Researcher: Which surface of the target, a NUMOD4 domain-containing protein from Clostridium botulinum, does this nanobody cover?

The target sequence is: MNEIWKEIDGFRNIYYISNLGRVLSFKKIKNGKVMQGTIDKDGYMQVGLTNKKGKKFKKKIHRLVTKVFIPNPNNLPQVNHIDGNKLNNNINNL

The starting nanobody is: DVQLQASGGGSVQAGGSLRLSCVASQNISIFKYIGWYRQVPGSQRERVALIWSGGELYAGSVEGRFTISRDNAKNSIYLQMNNLKPEDSAVYYCRATGSSSYWGQGTQVTVSS

Predicted structure:
């Protein structure tokens, strides 16, 4: 599966999300760096993002992947990990 | 010591298309990152598209409308711009990055409503 990158809404020219669940940052490095992220209290992978105004957000990677790559016509409140592994945010597992 | 020559800009009506070209004085296969950037007066230069061995990416405002490509045989880098909008008006610069970073001179794109 080829990796596809799309810009994250609200972070123009700074952050991109891939269909493999990776987040690319141009915040500190001109050519970009893949962020490692952290695990929240419920076991989900998250990343800290900073917008142009310096405001900080925590974003769940599985929600970023599904928002960008999967149509969700019913606006469901949660996303399921098919293999039960909350760290596997490949689009094929969501 | 690497020269990048950008061309293909011009004036077009909204909804139109343009193809930007950038010709390098050296074999473009030596560059890790190849991209197109744009700048309007009074703003910072912004990344429009980037291509490298790991894939390609686009600014959200151009996603689905612009396509970056390269032709190693012609030492050329392209940006196909479809469904152009007035907010795409800017000077467009090509950039190539290897051990050093090199910029083209820029080509003006003007989109009329």
């Amino acid at each position: 599966m080829n990796e596809i990158w799309k810009e994250i809404d609200g972070f123009r020219n700074i952050y991109y999300i891939s269909n493999l669940g990776r987040v690319l940052s141009f915040k500190k490095i001109k050519n970009g760096k893949v962020m490692q992220g952290t695990i929240d209290k419920d076991g989900y992978m998250q990343v800290g993002l900073t917008n142009k105004k310096g405001k900080k957000f925590k974003k769940k990677i599985h929600r970023l992947v599904t928002k960008v790559f999967i149509p969700n016509p019913n606006n469901l409140p949660q996303v399921n990990h098919i293999d039960g592994n909350k760290l596997n945010n490949n689009i094929n597992n969501l | 010591d690497v020269q990048l020559q950008a061309s293909g800009g011009g004036s077009v009506q909204a909804g139109g298309s343009l193809r930007l070209s950038c010709v390098a004085s050296q074999n473009i296969s030596i560059f890790k990152y190849i991209g197109w950037y744009r700048q309007v007066p009074g703003s910072q230069r912004e990344r429009v598209a980037l291509i490298w061995s790991g894939g390609e990416l686009y600014a959200g405002s151009v996603e689905g409308r612009f396509t970056i490509s390269r032709d190693n045989a012609k030492n050329s880098i392209y940006l196909q711009m479809n469904n152009l909008k007035p907010e795409d008006s800017a000077v467009y610069y090509c950039r190539a990055t290897g051990s050093s970073s090199y910029w083209g001179q820029g080509t003006q794109v003007t989109v009329s409503s």

Modeller: It covers strands carrying the target's W5, E7, Y16 and L24, and loops carrying R12, N13, F26, K30 and N31. Numbering runs sequentially along each chain, without an antibody scheme. All structures and outcomes here are computed predictions, plausible but unconfirmed by experiment.

Researcher: The first step is A59Y in the binder's CDR2, where alanine grazes target E7, N13 and Y16. What happens?

Modeller: It ranks far lower than the start, and has no reliable pose. There may be too little room for a tyrosine ring.

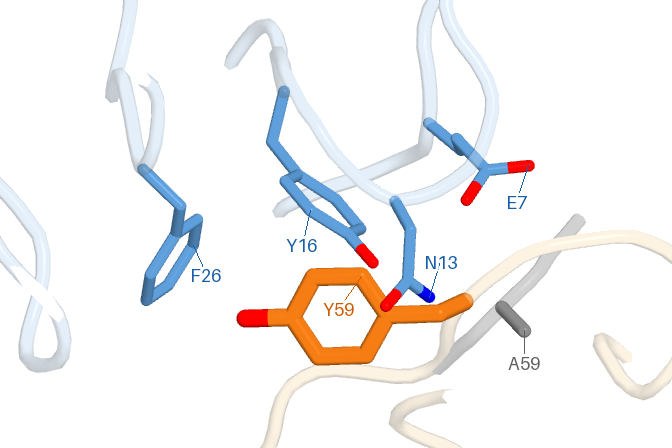
A59Y is overlaid on the earlier pose, with the old side chain gray, the new one orange and target E7, N13, Y16 and F26 blue. Throughout, dashed lines are the polar contacts of just the one model drawn; some don't hold up in repeat predictions, and the text doesn't count them.

Researcher: What about L57F? That CDR2 leucine rests against target Y16 and F26.

Modeller: Predicted affinity falls sharply, and the binder's placement becomes uncertain. Phenylalanine is hydrophobic too, so size or shape is the likelier problem.

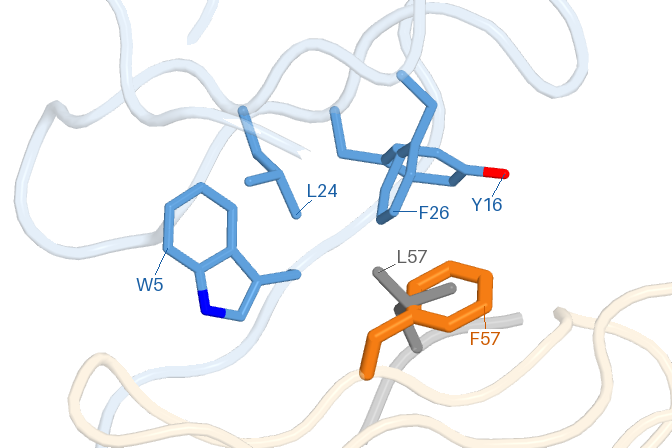
L57F is shown with target W5, Y16, L24 and F26.

Researcher: Y33P/L50V changes a CDR1 tyrosine lying against target N31 and a CDR2 leucine against target F26. How does it fare?

Modeller: It scores far below the start, with no dependable pose. Both substitutions plausibly remove packing surface, and proline also restricts the backbone, but their effects can't be separated.

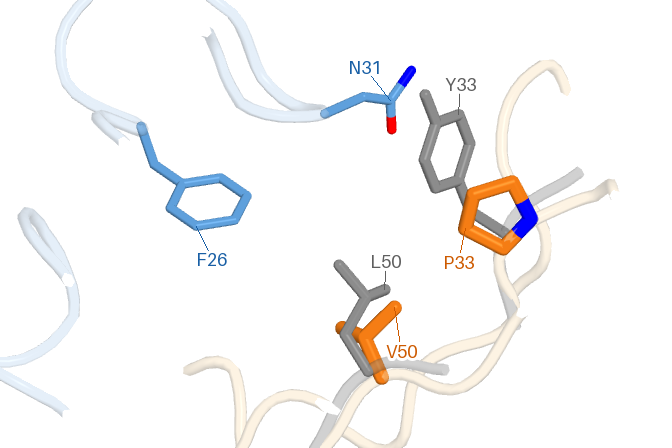
Y33P/L50V is overlaid on the earlier pose beside target F26 and N31.

Researcher: And Y33V alone, replacing the ring that meets target N31?

Modeller: That is a much poorer predicted binder, without a clear docking position. A short, branched valine probably can't supply the ring's reach or broad face.

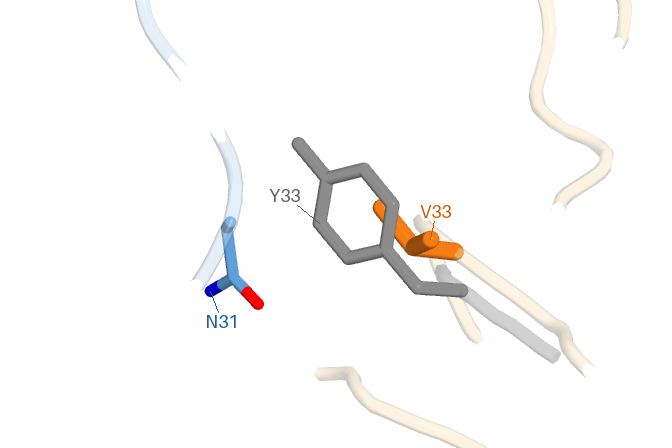
Y33V is shown beside target N31.

Researcher: L57Q puts glutamine where leucine meets target Y16 and F26. What follows?

Modeller: The design ranks far lower than the start and can't be placed reliably. A polar amide likely suits those aromatic neighbours less well than leucine does.

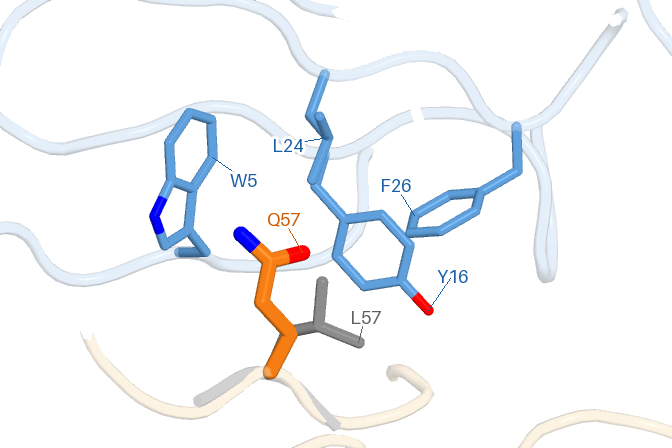
L57Q is overlaid on the earlier pose among target W5, Y16, L24 and F26.

Researcher: What of Y33F/Y58S? Binder Y33 lies on target N31, while Y58, in CDR2, only brushes target E7 and Y16.

Modeller: It is expected to be a much weaker binder, and its pose is uncertain. Losing the hydroxyl at 33, the ring at 58, or both could be responsible.

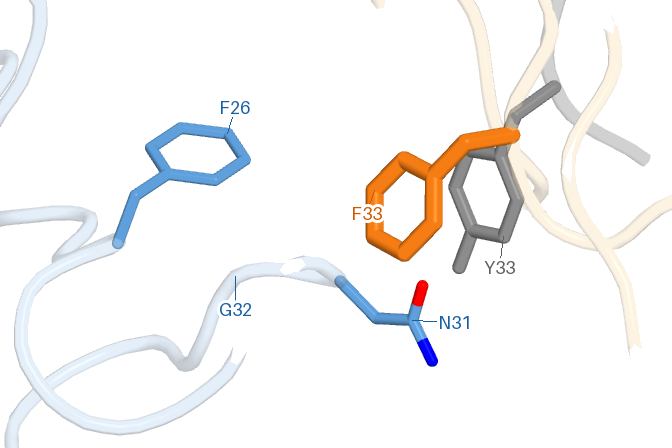
Y33F is shown with target F26, N31 and G32.

Researcher: Y33F/A59T pairs the same change beside target N31 with threonine for the alanine near target E7, N13 and Y16. Where does that land?

Modeller: It scores below the start, though the drop is less severe. With no trustworthy pose, contacts can't tell us which substitution costs more.

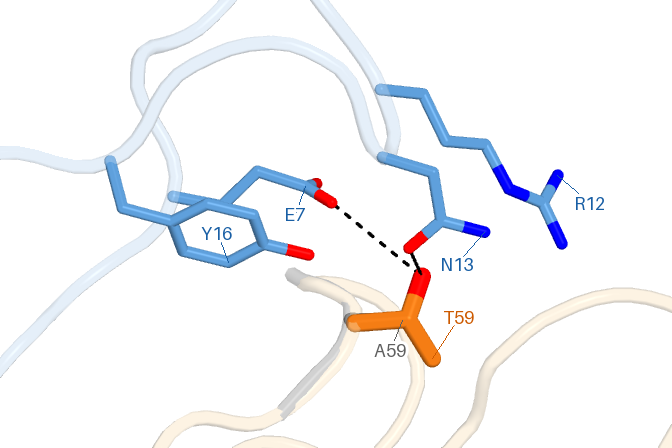
A59T is shown with target E7, R12, N13 and Y16.

Researcher: How about Y33L/L57V, at the binder's contacts with target N31 and with target Y16 and F26?

Modeller: Predicted affinity falls a long way, and no clear pose emerges. Both replacements are hydrophobic but smaller, so either might leave a gap.

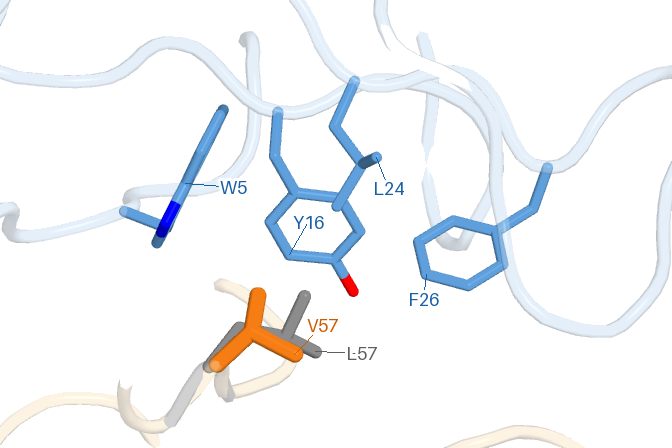
L57V is overlaid on the earlier pose near target W5, Y16, L24 and F26.

Researcher: A59R adds a positive charge where alanine skims target E7, N13 and Y16. What is the result?

Modeller: It ranks far lower than the start, with its placement unresolved. Arginine could in principle pair with target E7, but its bulk may not fit, as with tyrosine.

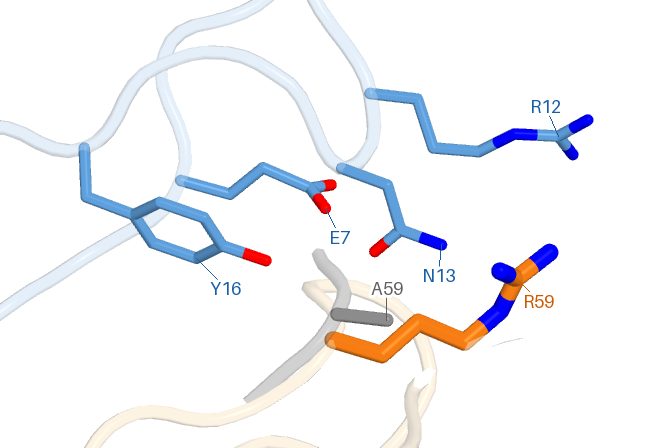
A59R is shown with target E7, R12, N13 and Y16.

Researcher: And Y33E/L57N, replacing the tyrosine on target N31 and the leucine on target Y16 and F26?

Modeller: This is a far poorer predicted binder, so the start remains the current lead. No pose is dependable, but smaller polar side chains may sacrifice packing at either site.

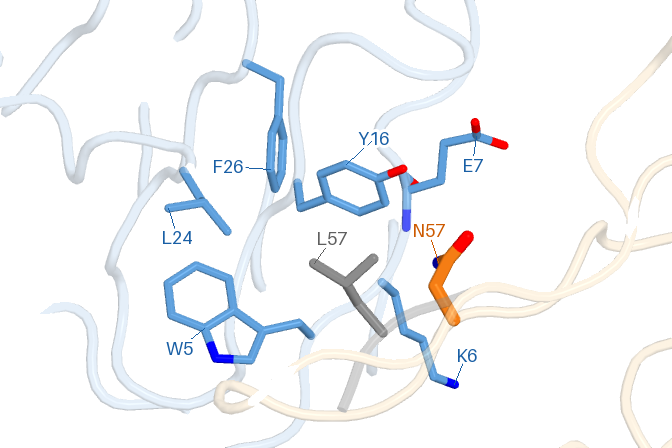
L57N is shown with target W5, K6, E7, Y16, L24 and F26.

Researcher: E56P changes a CDR2 glutamate in light contact with target W5. How does it compare?

Modeller: It scores above the start and becomes the current lead. Proline itself still only grazes target W5, but its neighbours gain contacts. Binder W52 meets target V34, while binder L57 packs against target W5 and binder G54 makes a backbone hydrogen bond to it. Proline may hold the loop in a favorable shape.

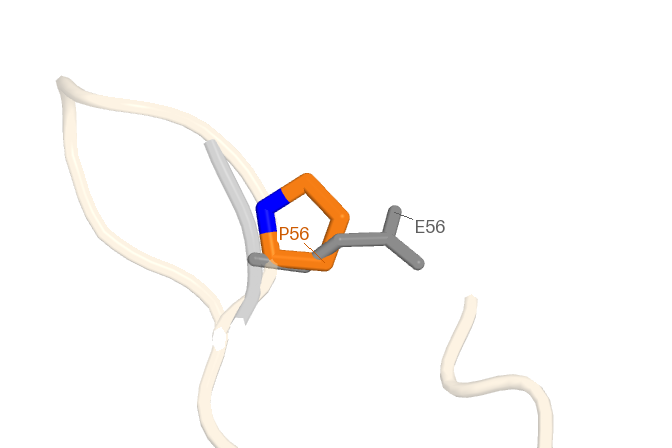
E56P is shown with no target residue close enough to draw.

Researcher: With E56P carried forward, what does K32Q do? This CDR1 lysine hydrogen-bonds to the backbone of target G32.

Modeller: Predicted affinity falls. Glutamine loses that bond and only brushes target N31, perhaps because it lacks lysine's reach.

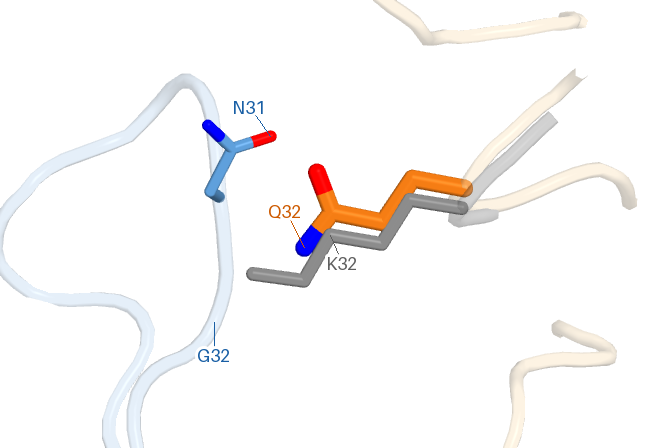
K32Q is shown with target N31 and G32.

Researcher: And G98S, at a CDR3 glycine with no lasting target contact?

Modeller: It ranks about level with the current lead and isn't kept. Serine makes no lasting contact either, which probably explains the indifference.

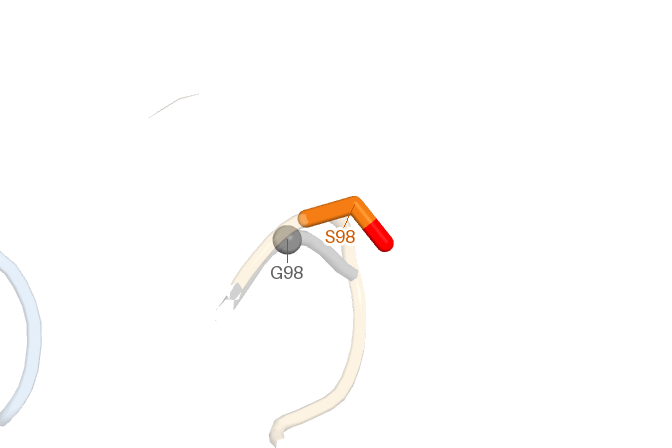
G98S is shown with no target residue within drawing range.

Researcher: K32T/T97N replaces the lysine bonded to target G32 and a CDR3 threonine that skims target N31. What happens?

Modeller: The pair scores far below the current lead and has no reliable pose. Losing the lysine's bond would fit the K32Q result, though this step doesn't isolate it.

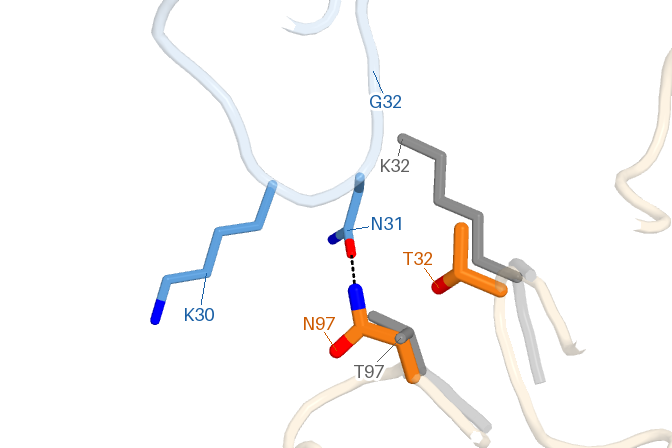
K32T/T97N is shown with target K30, N31 and G32.

Researcher: What about W52Y/T97N? The CDR2 tryptophan lies against target W5, L24 and V34, and the threonine is just touching target N31.

Modeller: It is expected to be a weaker binder than the current lead. Binder Y52 keeps target W5 and L24 and adds a backbone hydrogen bond to W5, but loses V34. Binder N97 packs against target N31, which gains hydrogen bonds from binder Y33 and R95. However, the salt bridge from framework E46 to target R12 disappears, as do backbone hydrogen bonds from binder R47 to target N13 and binder G54 to target W5. Those losses seem to outweigh the gains.

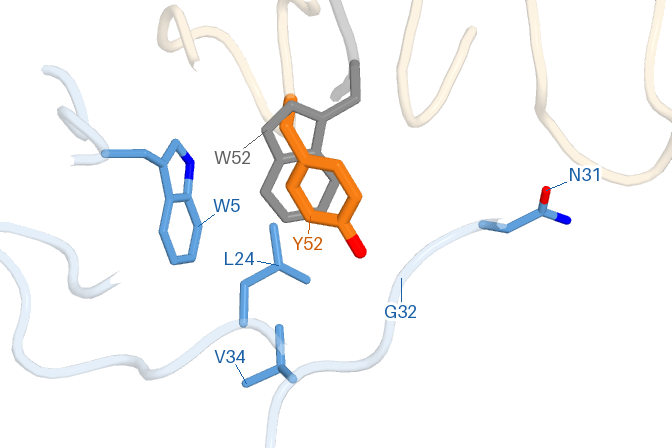
W52Y is shown with target W5, L24, N31, G32 and V34.

Researcher: W52Y/L57V changes that tryptophan along with the leucine, which now contacts target W5, Y16, L24 and F26. How does it rank?

Modeller: Far lower than the current lead. Both new residues keep their packing partners, and binder Y52 and Y58 gain backbone hydrogen bonds to target W5 and Y16, respectively. But the pose shifts, and the same links from binder E46, R47 and G54 vanish. Since both W52Y variants lose them, tryptophan may help seat the whole nanobody, though it is never changed alone.

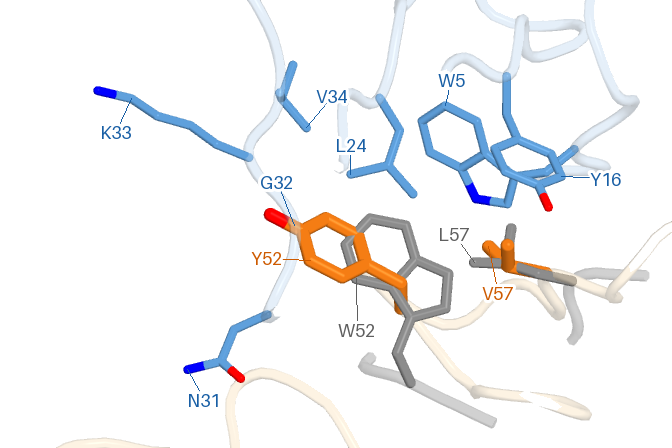
W52Y/L57V is shown with target residues including W5, Y16, L24 and V34.

Researcher: And G55S/T97N? The CDR2 glycine has no persistent target contact, and the threonine grazes target N31.

Modeller: Predicted affinity rises, and both substitutions join E56P in the current lead. Binder N97 packs against target N31 and hydrogen-bonds to it, while binder S55 brushes target E3 and W5. Binder W52 gains packing with target F26 and a hydrogen bond to the target's N31 backbone, and binder Y58 makes a backbone hydrogen bond to target Y16. Binder G54 loses its bond to target W5, and binder L57 its packing with target L24.

Amides can both donate and accept hydrogen bonds, so the asparagine pairing may help. Still, T97N also appears in two poorer designs, and neither substitution can take sole credit.

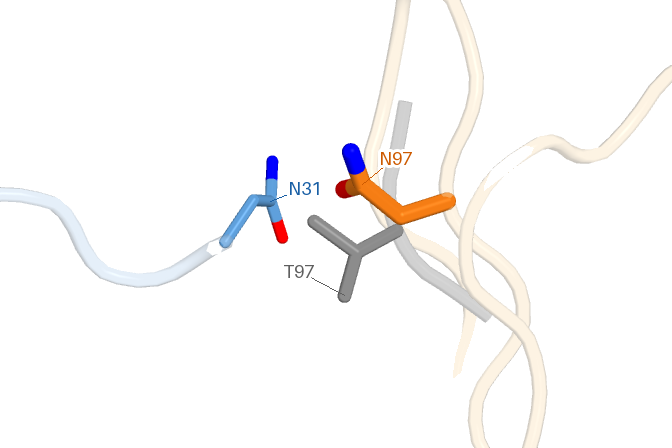
T97N is shown beside target N31.

Researcher: R95Y replaces a CDR3 arginine that hydrogen-bonds to target N31 and lies against target K30, also positively charged. What is the outcome?

Modeller: It is a better predicted binder than the current lead, and is kept. Tyrosine retains a hydrogen bond to target N31 and packs against both K30 and N31. It likely relieves charge repulsion while offering a flat packing surface.

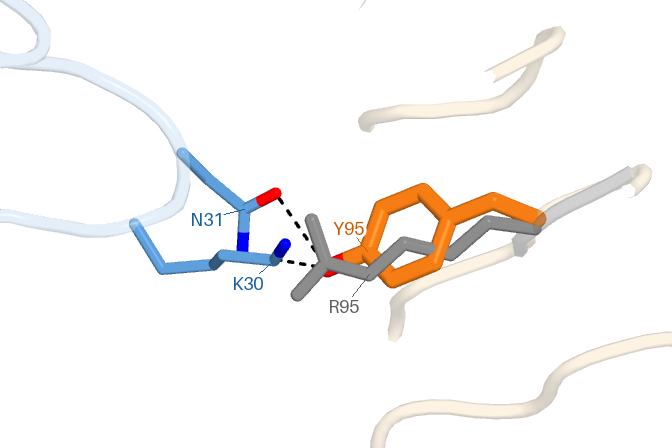
R95Y is shown with target K30 and N31.

Researcher: Which design is best overall?

Modeller: The one carrying G55S/E56P/R95Y/T97N, which ranks far higher than the start and has a confidently modelled interface.

Its sequence is: DVQLQASGGGSVQAGGSLRLSCVASQNISIFKYIGWYRQVPGSQRERVALIWSGSPLYAGSVEGRFTISRDNAKNSIYLQMNNLKPEDSAVYYCYANGSSSYWGQGTQVTVSS

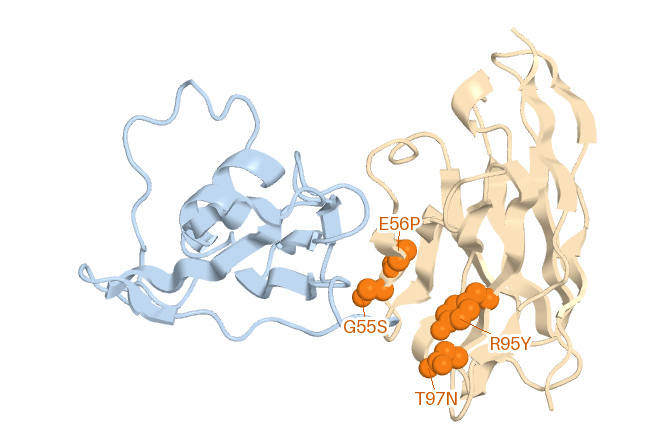
The whole final complex has the target in pale blue, the binder in pale orange and the side chains that differ from the start as orange spheres.

Researcher: So what does this target want from a binder?

Modeller: The predictions favor closely fitted hydrophobic side chains over the target's W5, Y16, L24 and F26, supplied by binder L50, W52 and L57, with proline at 56 probably shaping the loop. Around target K30 and N31, they favor neutral residues that can pack and hydrogen-bond: binder Y33, Y95 and, alongside S55, N97. The framework contributes too, with binder E46 pairing with target R12, binder R47 holding target N13 and F26, and binder G60 bonding through its backbone to target E7.

They argue against bulk at binder position 59, replacing Y33 or L57 even with similar residues, giving up K32, placing a positive charge beside target K30, and gaining local contacts at the expense of those made by the framework.